Mutating a minibinder against a Lithohypha guttulata RNase III domain protein

The target is an RNase III domain-containing protein from Lithohypha guttulata, possibly just one domain of it.

Target sequence: MANNNFMPSSFHDLQETISYQFSNSRYLLEALRTAGAGYHGANSPSAIDGNKRLAHLGEAILKMLLLEDWYMAGANRETASVQIARIASPSYLCHVADAMQLQPCILTNPSQWNQPLSPNMVSKAVQALVGAIWLDSGRNLDELRRVLQEVHFWDADQVATE

Starting binder: DDDDDDSEDMRELAKLIKKIKKFAKSGGSGDDDEDDEELDILLLQFFMQYFGRRAKSSGSKKLKKLLKKAYKLYEEYVRSRARRRRRR

A model of the two together, with the target as the first chain:
Amino acid sequence: MANNNFMPSSFHDLQETISYQFSNSRYLLEALRTAGAGYHGANSPSAIDGNKRLAHLGEAILKMLLLEDWYMAGANRETASVQIARIASPSYLCHVADAMQLQPCILTNPSQWNQPLSPNMVSKAVQALVGAIWLDSGRNLDELRRVLQEVHFWDADQVATE
Amino acid sequence: DDDDDDSEDMRELAKLIKKIKKFAKSGGSGDDDEDDEELDILLLQFFMQYFGRRAKSSGSKKLKKLLKKAYKLYEEYVRSRARRRRRR
């Protein structure tokens, strides 16, 4: 059932916007699942934590790629901490989520379906999506960088400027 | 009068209903593969959320009626799966 041809239209919009098509939809579905959402009849970690474990992975990958760009640009040490904090901030990640058309795809508990997503839910989904692409692409850094560039997550030139 | 959007949503929801009926009859082929069953149920919940929001925003009575049918079939599927797990 869970294949790339049978998904809600919002998932197709997301994948077109980021220019990435998931080969294994399991990663995409996990990334879009908030904690406590969905069916709880299984023992999988995503049934308990939702996307939080995948978000931890995605956050680490984002930090590594940002620091690589910062290092290659020759930027000073003071800007590294500032740049890491910027791309981890809820307001920044929510802005990236808007650019991805991500929010309509995020699964919450049915009691919350008529409520706005919290900034934390949206932030975790962005980070989890990065982790999902990393795993689905077979740990392909070039592919992940291409996706990040497509949605203007950050520009390598901007990492060097103050 | 937004026929293109409503017709597409109705068509996609009808496809979903056919898939739920297929899973309910087969009992989820490969009972040993609980990961595939979990993904199927999760995907159905994504669809229920998606169509729920579409029905609310459009005000379409046709879509709401078809979604209620889909929800009943989904609940029957989940209940049937729970019975199979208890027998194990």

Every structure here, and every gain, loss or tie, is a computational estimate rather than a measurement.

With Q45W and Q49F, in the binder's second helix, predicted binding weakens sharply. Q45 hydrogen-bonds to the backbone of target G38, and Q49 to the backbone of I106 and T108 and to W113. The aromatic replacements cannot reproduce that network, and no reliable pose emerges.

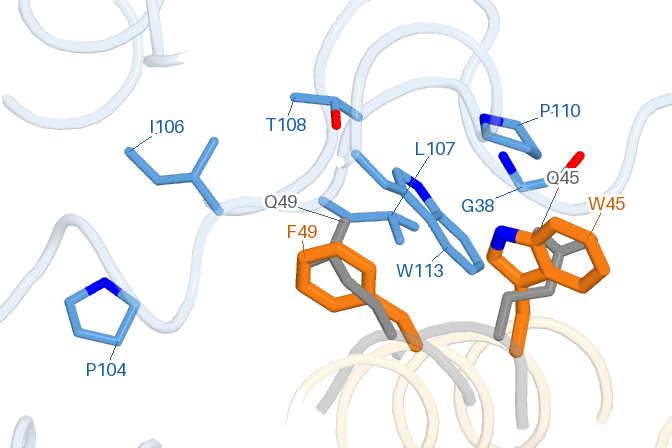
Q45W and Q49F near target G38, L107 and W113, with old side chains gray, new ones orange and target residues blue. In every panel, a dashed line is a polar contact in that particular model; the discussion ignores those that don't recur across predictions.

A candidate carrying Q45Y and Q49I draws a strongly unfavorable prediction. Again the binder cannot be placed with confidence. Bulk at 45 or the loss of Q49's amide could be responsible, and the starting design remains the incumbent.

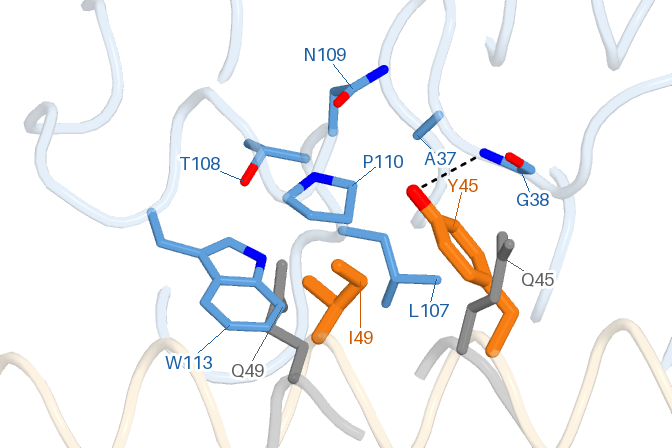
Q45Y and Q49I near target G38, L107, T108 and W113.

Against the incumbent, Q45L with M48L wins on predicted affinity, and both are carried forward. L45 gives up the hydrogen bond to target G38 but packs against L107 and W113, while L48, along the same helix, keeps methionine's contact with W113. Leucine plausibly suits this hydrophobic patch. That hydrogen bond looks dispensable, which casts suspicion on the earlier loss of Q49.

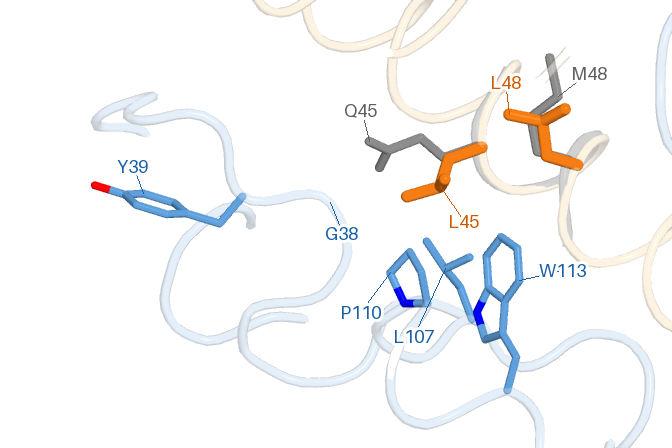
Q45L and M48L beside target Y39, L107 and W113.

With D36Q and F47D, predicted binding falls steeply. Binder loop residue D36 loses its salt bridge to target R26. In the second helix, F47 lies against target F6, M7 and P8, whereas aspartate only grazes P8. A charge on this nonpolar surface is probably costly, though both losses may count.

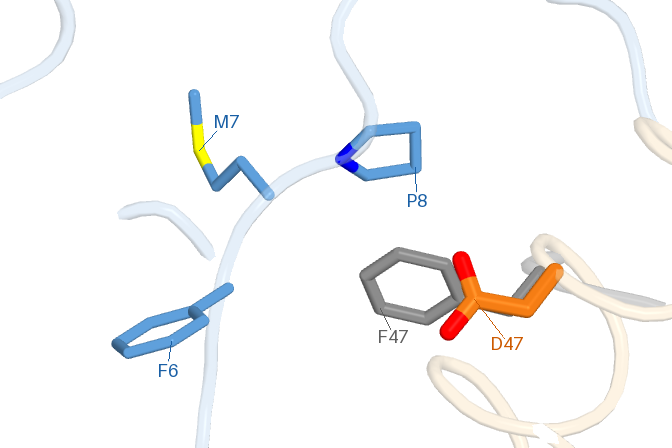
F47D beside target F6, M7 and P8.

For E38D with G52N, the computed call is neutral. Loop residue 38 trades packing on target A42 for a hydrogen bond to Y39, and N52, in the second helix, reaches target W113 where glycine made no steady contact. The new contacts bring no clear gain, and neither mutation is kept.

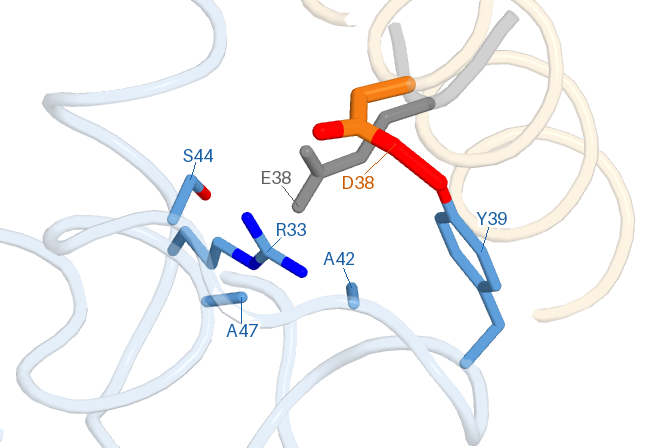
E38D among target R33, Y39 and A42.

The F23E and F46A variant ties the incumbent on predicted affinity. First-helix residue 23 lets go of target M1. F46, in the second helix, packs among target F11, L29, L32 and L107, while alanine reaches only P8 and F11. Losing so much side chain is surprisingly well tolerated, perhaps offset by a new salt bridge from binder E38 to target R33.

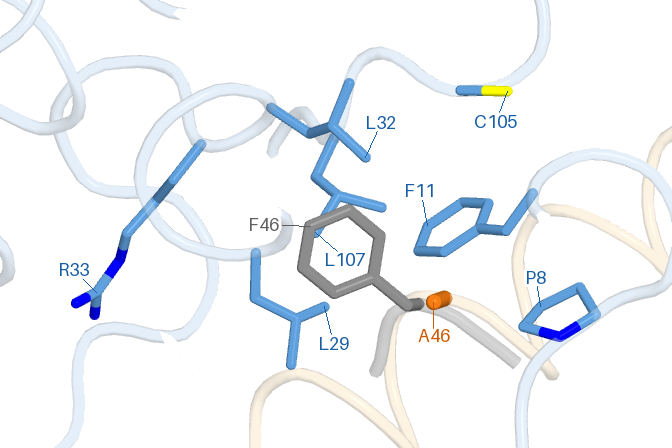
F46A facing target P8, F11, L29, L32 and L107.

With F23L, E38V, L39H and L45F, modelled binding weakens. L23 loses target M1, V38 moves from target A42 to Y39, and H39, in the second helix, adds a hydrogen bond to target S25. F45 touches more of the target than leucine does, but binder L48 loses its hold on target W113. The ring may crowd its neighbor, although none of the four mutations is isolated.

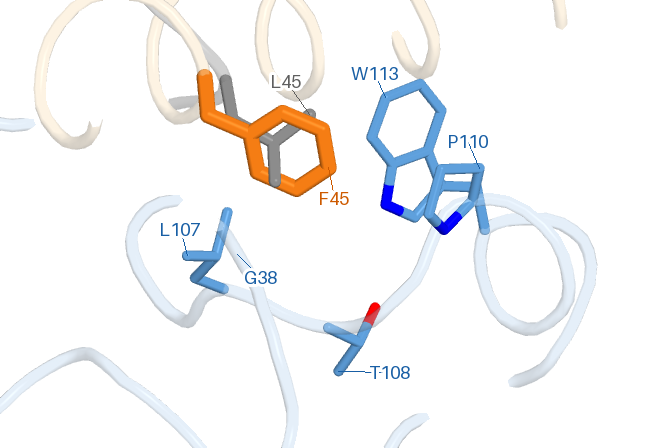
L45F against target G38, L107, P110 and W113.

The prediction for D40N with L44V is neutral. Both second-helix positions start against target M1. N40 stays there and adds a hydrogen bond to the backbone of A2, while the shorter V44 loses contact. The target's N-terminal tip seems to offer little either way.

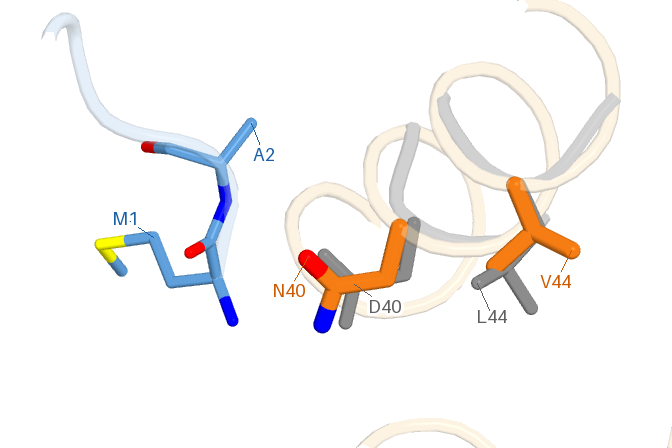
D40N and L44V near target M1 and A2.

Against the incumbent, D35Q with L44Y also ties on computed affinity. Loop residue D35 only brushes target R26, L44 touches target M1, and neither replacement makes steady contact. Position 44 thus appears to accept both smaller and larger side chains.

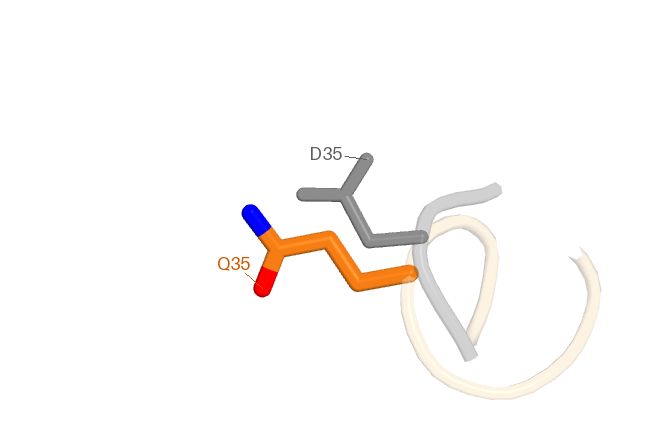
D35Q, with no target residue close enough to draw.

With E38G and K56E, binding is predicted to weaken. Glycine gives up the loop's packing on target A42, and E56, in the second helix, still touches target N114 but loses lysine's hydrogen bond. A floppier loop or more negative charge on an acidic binder could explain the drop, despite new hydrogen bonds elsewhere.

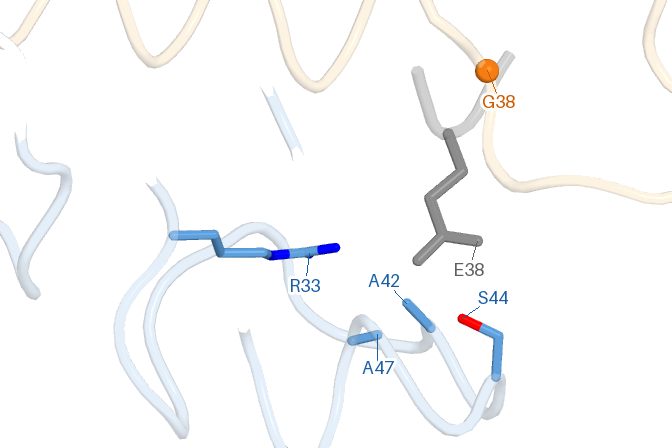
E38G near target R33, A42 and S44.

For L16I, E38W, F46L and F47L together, the predicted verdict is strongly unfavorable. The original side chains at 16, in the first helix, and 47 both touch target F6, while E38 meets A42 and F46 sits among F11, L29, L32 and L107. No trustworthy pose remains to explain the result. Since 46 tolerates alanine, the other changes are the likelier causes.

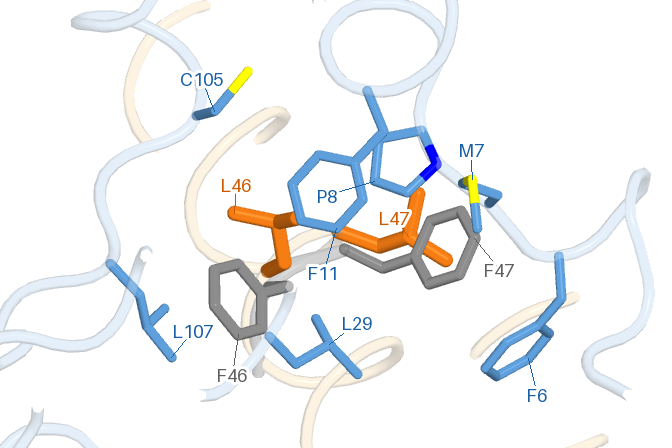
F46L and F47L near target F6, P8, F11 and L29.

Against the incumbent, the F23E, E38D, I41V and G52N variant wins on predicted affinity, and all four are carried forward. E23 releases target M1, and D38 leaves A42, only skimming Y39. In the second helix, V41 packs on target Y39 where isoleucine merely brushed H40, and N52 packs on W113 and hydrogen-bonds to N114. The unchanged binder E37 now forms a salt bridge to target R33 and a hydrogen bond to Y39. Only I41V has not already appeared in a tie, but the gain may need the combination.

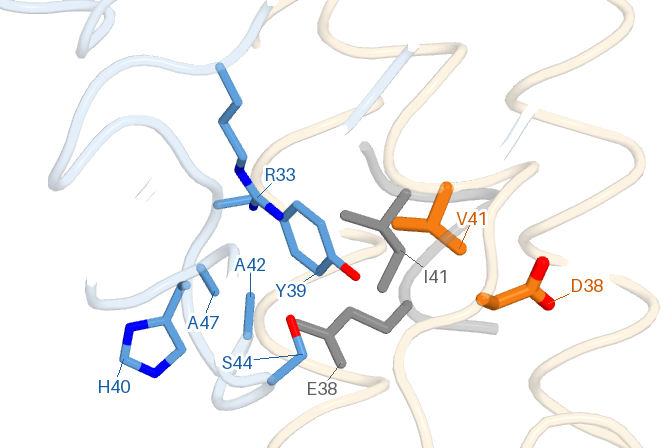
E38D and I41V near target R33, Y39 and H40.

With E34N in the loop and R85L in the third helix, predicted binding holds steady. Neither position has a lasting contact with the target before or after, so removing their charges probably matters little.

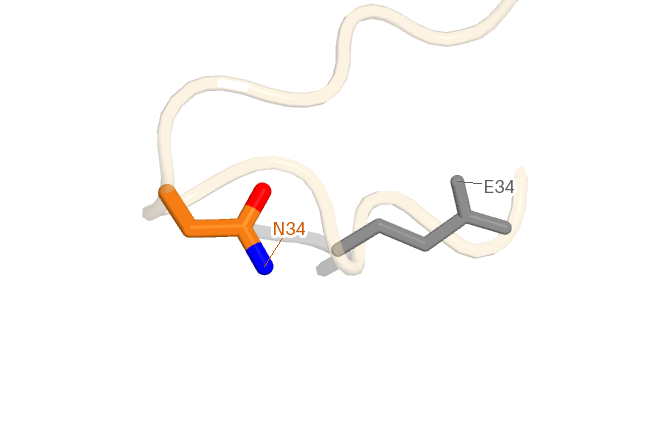
E34N, with the old binder laid onto the new pose and no target residue close enough to draw.

E37Q, L42Y, L45N and R79P together draw a strongly unfavorable computed call, and the pose shifts. Q37 loses glutamate's salt bridge and hydrogen bonds. Y42, in the second helix, adds target L107 to leucine's L29 and R33, but polar N45 retains only L107 from a patch spanning G38, Y39 and W113. P79 drops arginine's hydrogen bond to target H40, and proline may also disrupt the third helix.

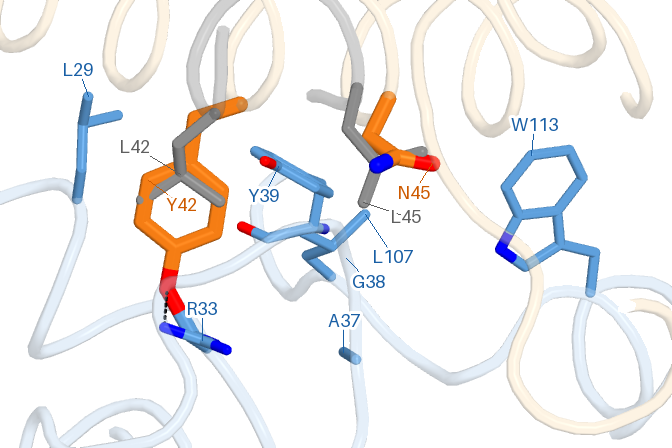
L42Y and L45N among target L29, R33, L107 and W113.

Against the incumbent, the E37I, V41I, L45R and Y50E variant loses heavily on modelled affinity. I37 and I41 both fall out of contact, releasing target Y39. R45 hydrogen-bonds to the backbone of target T108 but leaves Y39 and W113. Second-helix Y50 packs on target P8 and S10 and hydrogen-bonds to S9, whereas glutamate keeps only P8. Charges at two packing positions, plus the lost salt bridge from 37, plausibly add up.

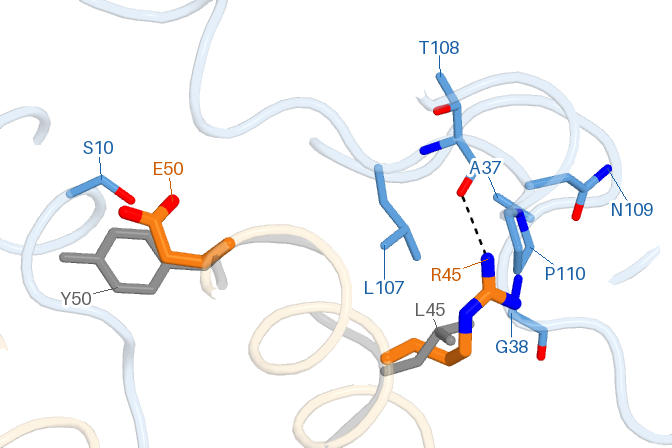
L45R and Y50E near target S10, L107, T108 and P110.

With K19E, L43A, Y50F and A82G, predicted binding declines. First-helix residue 19 still touches target F6, but shortening L43 in the second helix removes packing on F6 and most contact with L29. F50 keeps the ring contacts while losing the hydrogen bond to target S9. G82 loses a faint touch on target H40 and G41 and may loosen the third helix. The smaller leucine patch and missing hydroxyl are both reasonable suspects.

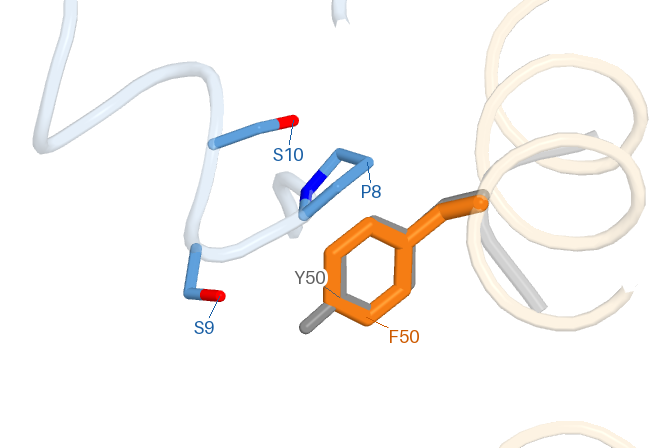
Y50F beside target P8, S9 and S10.

For E37D, L48F, Y50A and Y74N, the prediction is strongly unfavorable. D37 keeps the salt bridge to target R33 but, apparently too short, loses the hydrogen bonds to Y39 and S44. F48 still meets target W113, while A50 scarcely reaches P8 and third-helix residue 74 loses its packing on target Y39. Removing two tyrosines likely strips support from two separate patches.

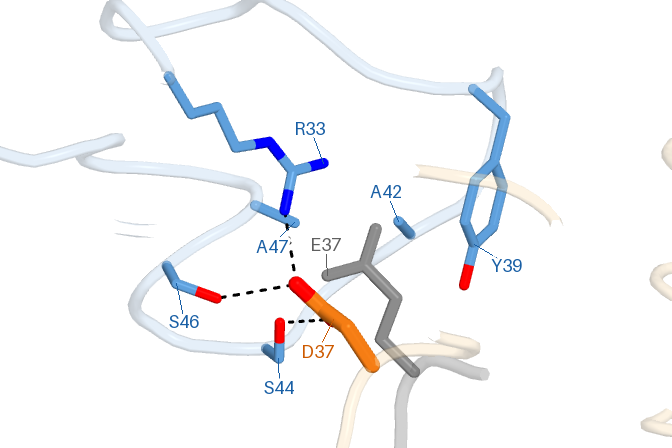
E37D near target R33, Y39 and S44.

Against the incumbent, E34N with D40N ties on predicted affinity. Neither position holds a steady target contact before or after. A new backbone hydrogen bond between binder E37 and target R26 brings no evident benefit, and the incumbent stays.

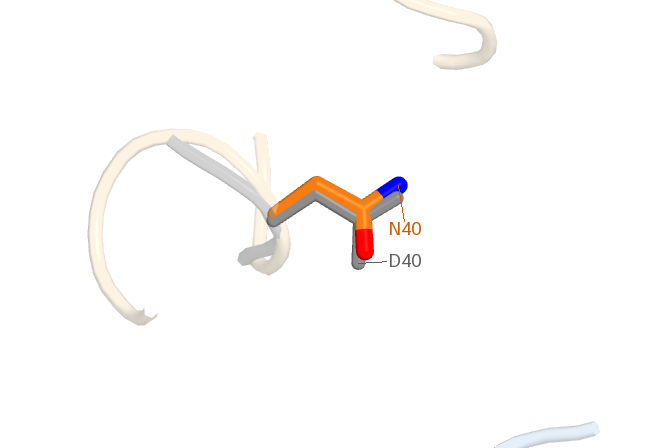
D40N, with no target residue close enough to draw.

The best design overall carries F23E, E38D, I41V, Q45L, M48L and G52N. It is predicted to bind better than the start, with a confidently modelled interface.

Final binder: DDDDDDSEDMRELAKLIKKIKKEAKSGGSGDDDEDDEDLDVLLLLFFLQYFNRRAKSSGSKKLKKLLKKAYKLYEEYVRSRARRRRRR

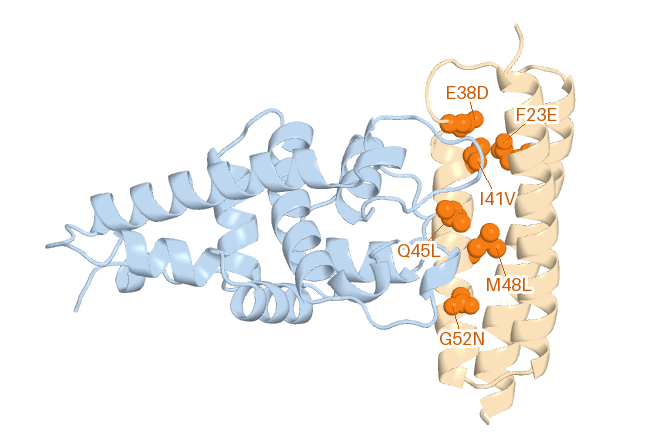
The final complex, with the target pale blue, the binder pale orange and side chains that differ from the start as orange spheres.

The predictions favor a binder whose second helix carries most of the interface, though paired and grouped mutations leave each residue's share an inference. They favor leucines at binder 45 and 48 against the target's L107 and W113 patch, with Q49 bonding to the adjacent backbone and N52 reaching N114. On the target's F6 to S10 stretch they favor hydrophobic L43 and F47 and a tyrosine at 50. Around target R33 and Y39 they favor a full-length glutamate at binder 37, supported by V41 and Y74. Binder positions 23, 34, 35, 40, 44 and 85 look permissive, and 46 tolerates alanine. The changes to avoid are those seen in candidates with weaker predicted binding: aromatic or polar replacements for L45, hydrophobic replacements for Q49, acids at 47, 50 or 56, proline in the third helix, and any loss of reach or charge at 37.